# Fitting a nanobody to a DUF1330 protein

The site on this DUF1330 domain-containing protein from Bacteroidota posed a mixed chemical problem. Hydrophobic side chains lay among amides and charges across helices, strands and loops, so a nanobody had to cover greasy surface while leaving polar groups with partners or access to water. All structures and outcomes here were predicted by a model, and none was checked by experiment.

Target sequence: MQLIQIFLPLIEKETKDFARNLYTEIRKELMENFGGITTYTRSPATGLWKEESDKTVKDKIIIYEVMAEDLNRDWWKQYKQNLEEQFQQDEIIIRTWKIDVL

Starting nanobody: QVQLQESGGGLVAAGGSLRLSCAASGNTDNINVMGWYRQAPGKERELVASILRNGYADYADSVKGRFTISRDNAKNTVYLAMASLKPEDTAVYYCAALSFSREYGRSFAVDTTLYWGQGTQVTVSS

Backbone model:
Amino acid sequence: MQLIQIFLPLIEKETKDFARNLYTEIRKELMENFGGITTYTRSPATGLWKEESDKTVKDKIIIYEVMAEDLNRDWWKQYKQNLEEQFQQDEIIIRTWKIDVL
Amino acid sequence: QVQLQESGGGLVAAGGSLRLSCAASGNTDNINVMGWYRQAPGKERELVASILRNGYADYADSVKGRFTISRDNAKNTVYLAMASLKPEDTAVYYCAALSFSREYGRSFAVDTTLYWGQGTQVTVSS
């Protein structure tokens, strides 16, 4: 089994109701392709990294997580690009590792 | 740096139909979400419908099944087809567009700007 985690930006401004369907569409797509999703949204993680200016950027993130028997790399490459376009980001981080489900 | 122009409002009898249009101009490349809000006299502005660039749409419960949002990306225009109109649909309808800022490098940050049209009046008579 592969565990796949998608790190998504959290939109917290007064516009979050207007942007809600970005997240709804993602959950629907993942449910249809993987049959289940785990969301880590109640306690958003904080990401820290340096930019080229040596400035530390701090963002809130949410995590959408799925399990798959196999990792379809072509599908995930295309889906990663779709998410990057949706959020207007240079990169959306998707992590995966092998797991055993008992 | 985005301008929104609504059209198509007016007076209509209950049970009738209207079609609103909103054309976006200016720096429209980063607009992902477009949609419609409405504000009745003495009430707060409320979301009616929104649509993503890829066509995925969402609706307020009060308009589901009666209103249809659509979008022409080539014309940067969003439409609201309103059917089975009720007196409680009477409001000023505002077009809205959400622009995302591109972030330099790897980032989880999404900076957004919400643009508004000037509004178009819809009045539904009983």

Residues were numbered sequentially along each chain, not by an antibody scheme. Every mutation was made in the binder, on the best design so far, called the parent. CDR1 to CDR3 denote its binding loops.

## Trial 1

Mutating tyrosine 56 to phenylalanine and tyrosine 104 to proline gave a predicted gain. In CDR2, Phe56 still lay against target Asn21, Thr24 and Glu25, but also reached Lys28 and made a backbone hydrogen bond to Asn21. Position 104 in CDR3 had little contact before or after. Both mutations were carried forward, and their contributions could not be separated.

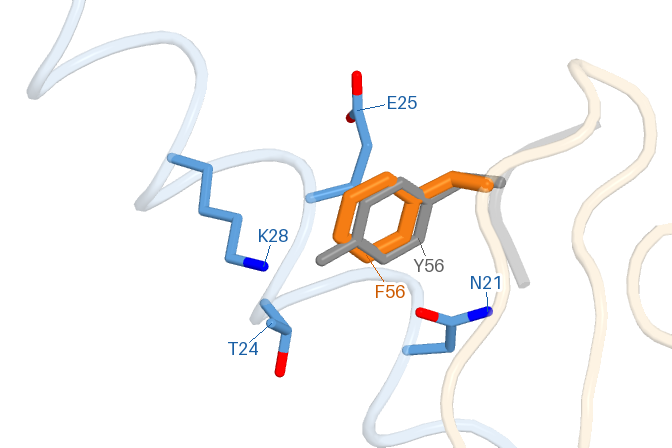
Tyrosine 56 (gray) to phenylalanine (orange), with target Asn21, Thr24, Glu25 and Lys28 (blue). These views use one predicted model apiece and draw its polar contacts as dashes; the text goes by what most predictions agree on, which may be fewer bonds.

## Trial 2

Phenylalanine 56 to serine, with alanine 57 to valine, was predicted to be tolerated. Ser56 gave up the ring's broad packing but hydrogen-bonded to target Asn21 and Glu25, while Val57 added a backbone bond to target Asn21. Polar contacts may have compensated for the lost surface. The parent was kept.

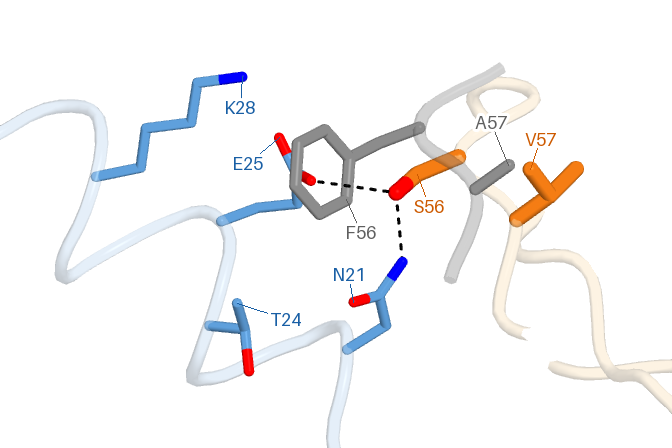
Phenylalanine 56 to serine and alanine 57 to valine, with target Asn21 and Glu25.

## Trial 3

Changing phenylalanine 100 to proline and serine 107 to valine brought a predicted loss. In CDR3, Phe100 had bridged target Ile11, Leu22 and Gln86 through Gln88, whereas proline only grazed Phe87 and Gln88. Val107 gained packing against target Trp49 and Ile93, but proline's short reach or constrained backbone may have cost more.

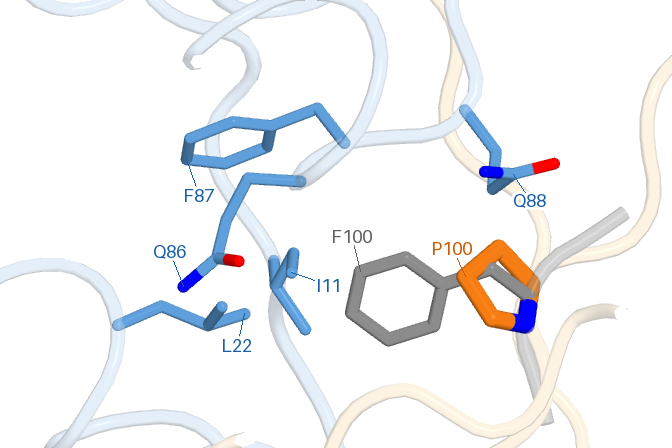
Phenylalanine 100 to proline, with target Ile11, Leu22, Phe87 and Gln88.

## Trial 4

With asparagine 32 to glutamine and phenylalanine 100 to isoleucine, the design outperformed the parent in silico. In CDR1, Gln32 rested against target Gln86 instead of bonding to its backbone. Ile100 held only target Phe87 and Gln88, so a large ring was apparently unnecessary. Binder Ser50 and Asn54 gained hydrogen bonds to target Asn21 and Glu25 respectively, suggesting that CDR2 had settled better. Both mutations were kept.

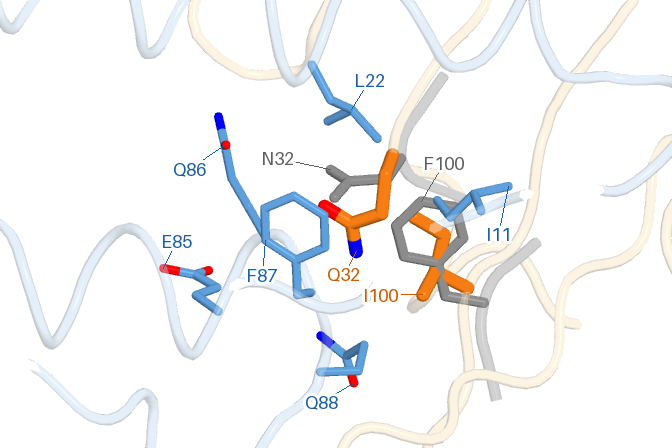
Phenylalanine 100 to isoleucine and asparagine 32 to glutamine, with target Gln86, Phe87 and Gln88.

## Trial 5

Valine 33 to tyrosine plus phenylalanine 56 to leucine was predicted to be severely damaging. The complex could not be modelled reliably, leaving the new contacts unknown. Val33 had nestled against target Phe18 and Leu22, where tyrosine may have been too bulky, although removing the ring at 56 could also have mattered.

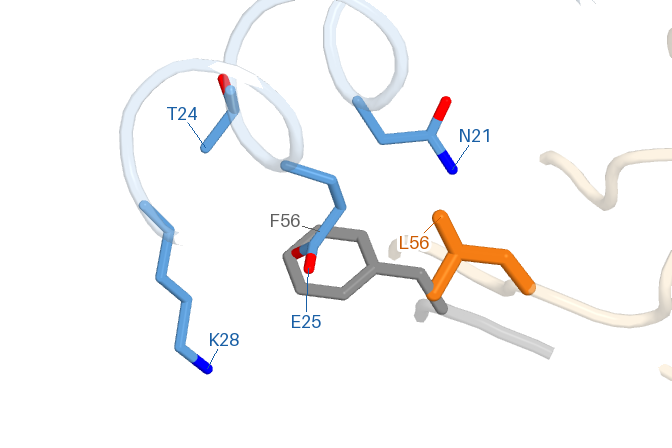
Phenylalanine 56 to leucine, with target Asn21, Thr24, Glu25 and Lys28.

## Trial 6

Serine 101 to threonine, arginine 106 to tyrosine and serine 107 to phenylalanine together left the prediction about level. Tyr106 retained contact with target Val57 but lost arginine's other contacts, including a salt bridge to target Asp59. Phe107 reached target Ile93, and position 101 stayed peripheral. The salt bridge seemed dispensable or offset by the new packing. The parent stood.

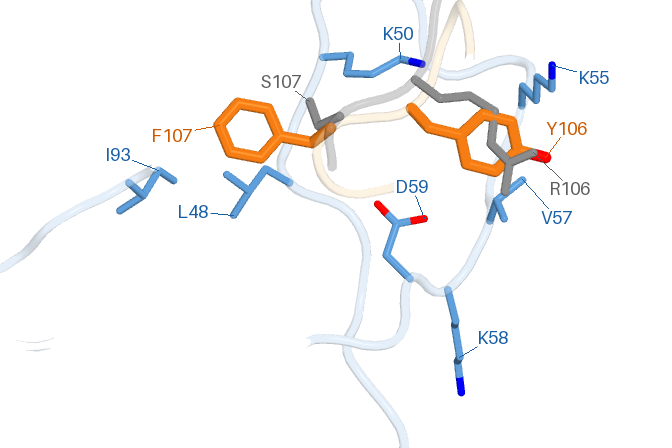
Arginine 106 to tyrosine and serine 107 to phenylalanine, with target Val57, Asp59 and Ile93.

## Trial 7

Mutating valine 33 to leucine, serine 50 to tyrosine and serine 107 to histidine was predicted to be neutral. Leu33 extended to target Asn21, and His107 engaged target Trp49 and Asp59. Tyr50 leaned on target Asn21 but lost the hydrogen bond to it and the contact with Phe18. Gains and losses plausibly cancelled, and the parent was unchanged.

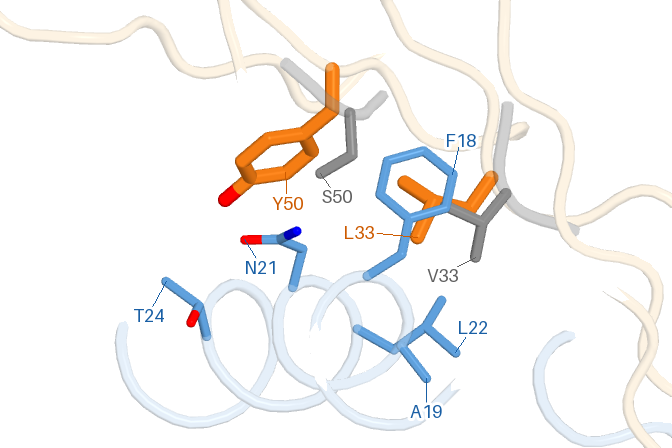
Valine 33 to leucine and serine 50 to tyrosine, with target Phe18, Asn21 and Leu22.

## Trial 8

The combination of threonine 28 to isoleucine, serine 50 to asparagine and aspartate 58 to tyrosine was predicted to be advantageous. Asn50 preserved serine's contacts and added a hydrogen bond to the backbone of target Phe18, probably through its longer reach. Tyr58 lay against target Asn21, which aspartate had scarcely met. Position 28 made no lasting contact. All three entered the parent, with no single cause isolated.

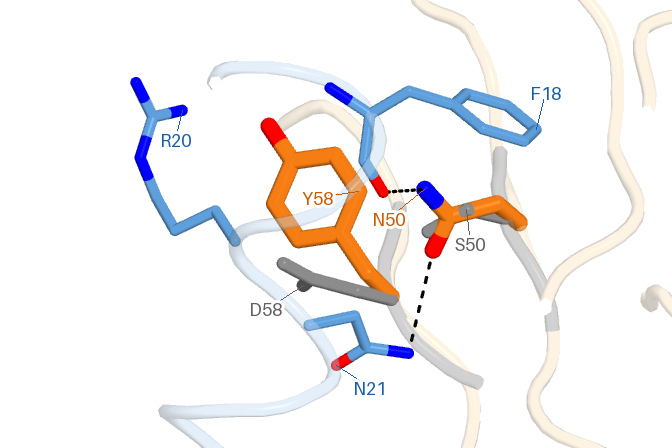
Serine 50 to asparagine and aspartate 58 to tyrosine, with target Phe18, Arg20 and Asn21.

## Trial 9

Glycine 35 to methionine, isoleucine 100 to glutamine and serine 107 to isoleucine produced a large predicted loss. No trustworthy binding geometry emerged. Gly35 had sat beside target Phe18, perhaps with no room for methionine, and glutamine put a polar group where Ile100 had covered target Phe87. Ser107 had been marginal.

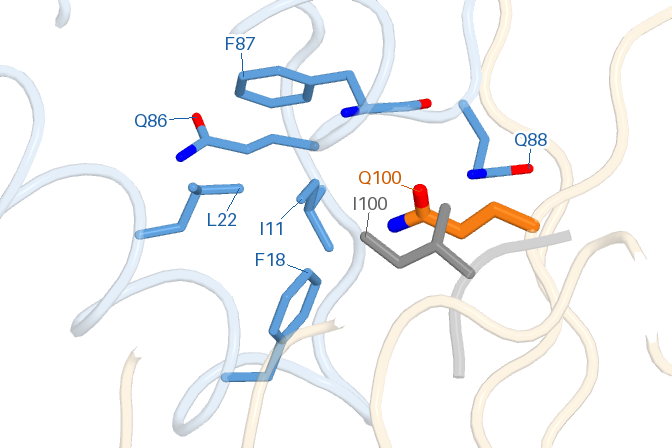
Isoleucine 100 to glutamine, with target Leu22, Phe87 and Gln88.

## Trial 10

The variant with phenylalanine 56 to threonine, alanine 57 to serine and serine 101 to valine greatly underperformed in silico. Thr56 touched only target Glu25, while positions 57 and 101 remained on the fringe. Binder Asn54 also lost its bond to target Glu25. Unlike serine earlier, threonine formed no replacement hydrogen bonds, which may explain the difference.

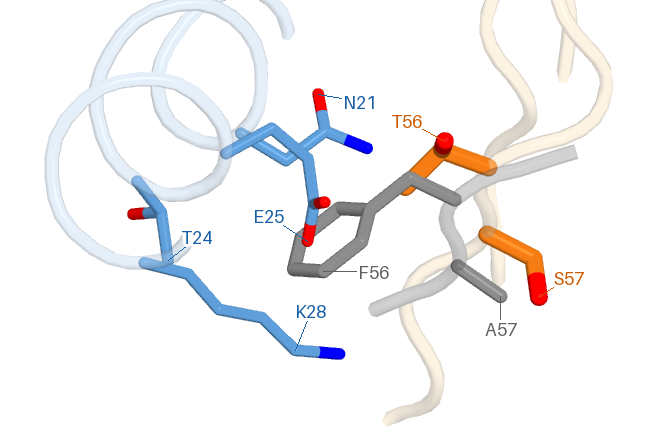
Phenylalanine 56 to threonine and alanine 57 to serine, with target Asn21 and Glu25.

## Trial 11

Changing glycine 35 to arginine, asparagine 50 to leucine and alanine 96 to leucine was predicted to be highly damaging. The binder could no longer be placed with confidence. All three original residues had bordered target Phe18, so larger replacements may have crowded out its ring. Leucine also lacked the hydrogen-bonding amide of Asn50.

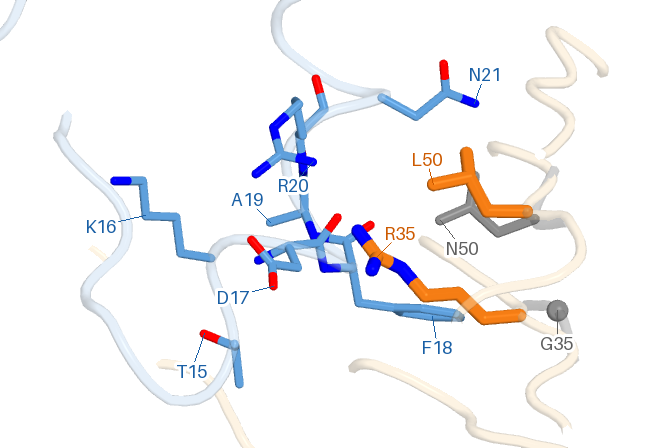
Asparagine 50 to leucine and glycine 35 to arginine, overlaid on the parent's pose, with target Phe18 and Asn21.

## Trial 12

Leucine 52 to tyrosine with phenylalanine 108 to tyrosine led to a steep predicted loss. Both tyrosines hydrogen-bonded to the target's backbone, Tyr52 at Asn21 and Leu22, and Tyr108 at Phe7 and Ile93. Meanwhile, binder Val33 and Phe56 lost contacts. The new bonds did not explain the result; accommodating extra bulk and hydroxyls may have disturbed the fit.

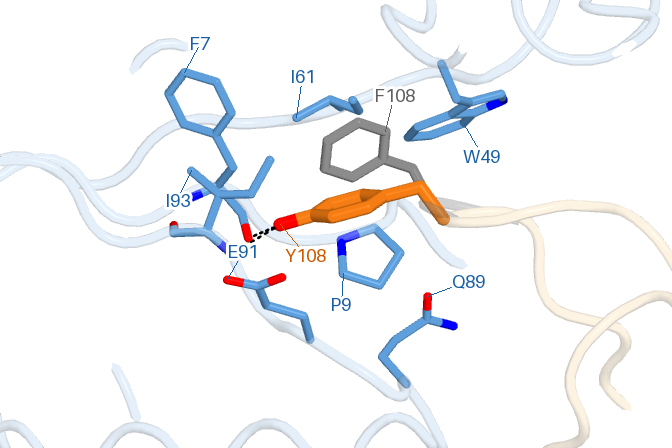
Phenylalanine 108 to tyrosine, with target Phe7, Trp49, Ile61 and Ile93.

## Trial 13

Reverting asparagine 50 to serine while mutating glutamate 103 to isoleucine gave a predicted loss. The bond to the backbone of target Phe18 disappeared, as did the packing of binder Tyr58 on target Asn21. Position 103 had hardly any contact either way, which suggested, without proving, that the amide at 50 mattered.

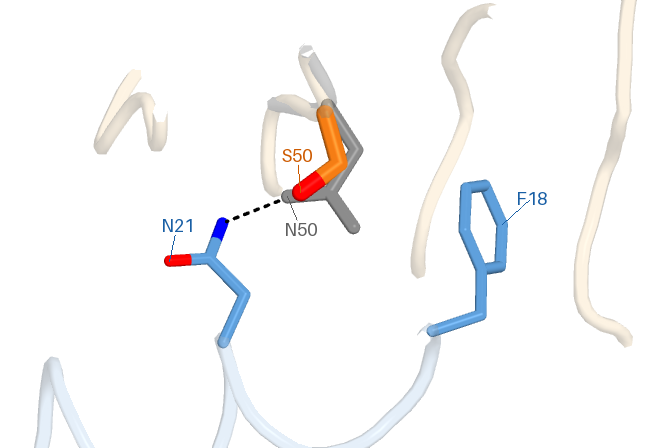
Asparagine 50 to serine, with target Phe18 and Asn21.

## Trial 14

With phenylalanine 56 to arginine, serine 101 to asparagine and phenylalanine 108 to lysine, the design underperformed by a wide margin in silico. Arg56 traded broad packing for a salt bridge to target Glu25, and Asn101 stayed peripheral. Lys108 abandoned target Phe7, Trp49, Ile61 and Ile93, a hydrophobic cluster probably ill suited to a charge.

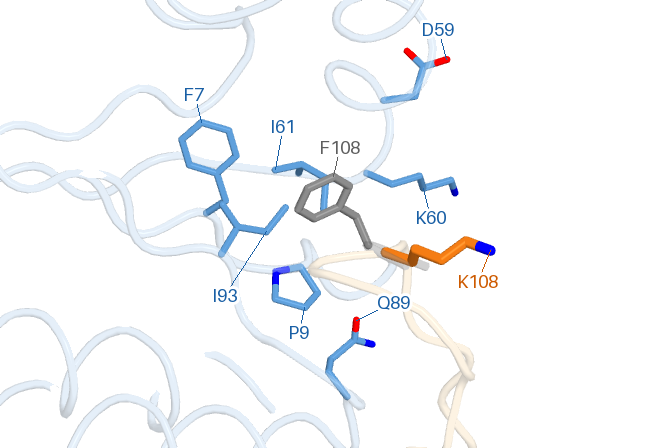
Phenylalanine 108 to lysine, with target Phe7, Ile61, Gln89 and Ile93.

## Trial 15

Phenylalanine 56 to valine and proline 104 to alanine together caused a large predicted loss. Val56 kept only target Glu25, and binder Asn54 lost its bond to that residue. Position 104 had little contact either way. The resemblance to threonine suggested that short, beta-branched side chains at 56 fitted the target helix poorly.

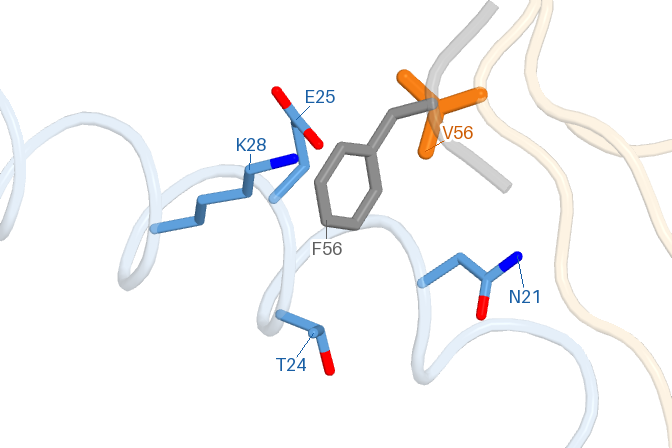
Phenylalanine 56 to valine, with target Asn21, Thr24, Glu25 and Lys28.

## Trial 16

Proline 104 to lysine, alanine 109 to isoleucine and valine 110 to isoleucine were predicted to be tolerated. Ile109 kept its backbone bonds to target Asp59 and Gln89 and added packing on Val57 and Asp59. Ile110 reached target Phe87, while Lys104 only brushed target Asp90. The extra contact brought no predicted advantage, so the parent remained.

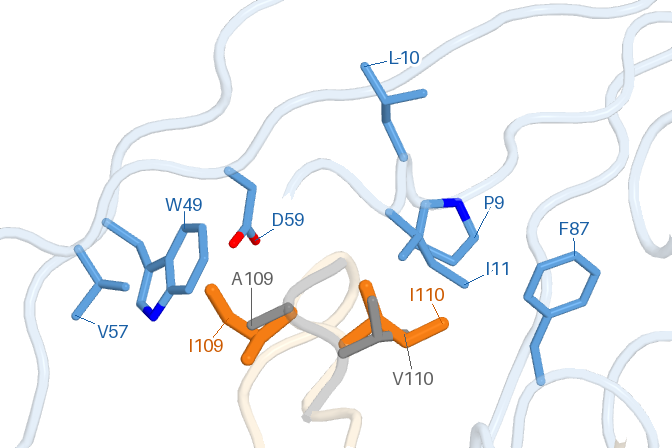
Valine 110 to isoleucine and alanine 109 to isoleucine, with target Pro9, Ile11, Val57, Asp59 and Phe87.

## The final design

The best design came from trial 8 and far outperformed the start in silico, with a confidently modelled interface. Its new residues were Ile28, Gln32, Asn50, Phe56, Tyr58, Ile100 and Pro104.

Final nanobody: QVQLQESGGGLVAAGGSLRLSCAASGNIDNIQVMGWYRQAPGKERELVANILRNGFAYYADSVKGRFTISRDNAKNTVYLAMASLKPEDTAVYYCAALSISREPGRSFAVDTTLYWGQGTQVTVSS

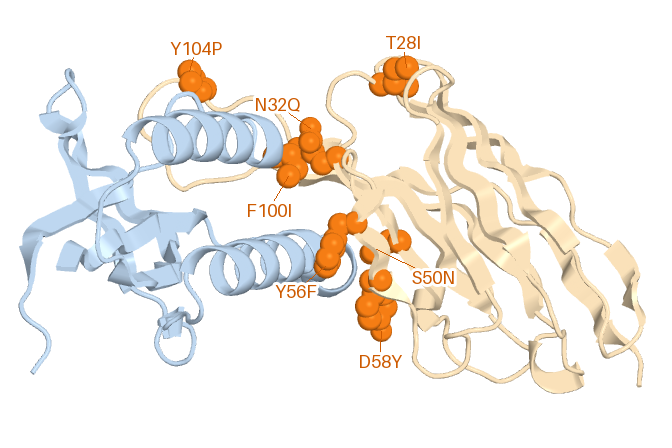
The final complex, with the target pale blue, the binder pale orange and side chains differing from the start as orange spheres.

## What this target wanted

The predictions favored a hydrophobic cradle for target Phe18, built from binder Val33, Tyr37, Leu47, Ala96, Leu98 and Leu114. Along the same target helix, they favored hydrogen-bonding amides at binder positions 50 and 54 and aromatic rings at 56 and 58, although serine at 56 was tolerated alongside Val57.

In CDR3, they favored hydrophobic Ile100 against target Phe87, Phe108 in the cluster around target Phe7 and Trp49, an aliphatic residue at 110, and backbone bonds from 109. Binder positions 106 and 107 appeared more permissive.

The changes to avoid, each seen only alongside other mutations, were bulk at binder positions 35 and 96, tyrosine at 33 or 52, beta-branching at 56, proline or glutamine at 100, and a hydroxyl or charge at 108.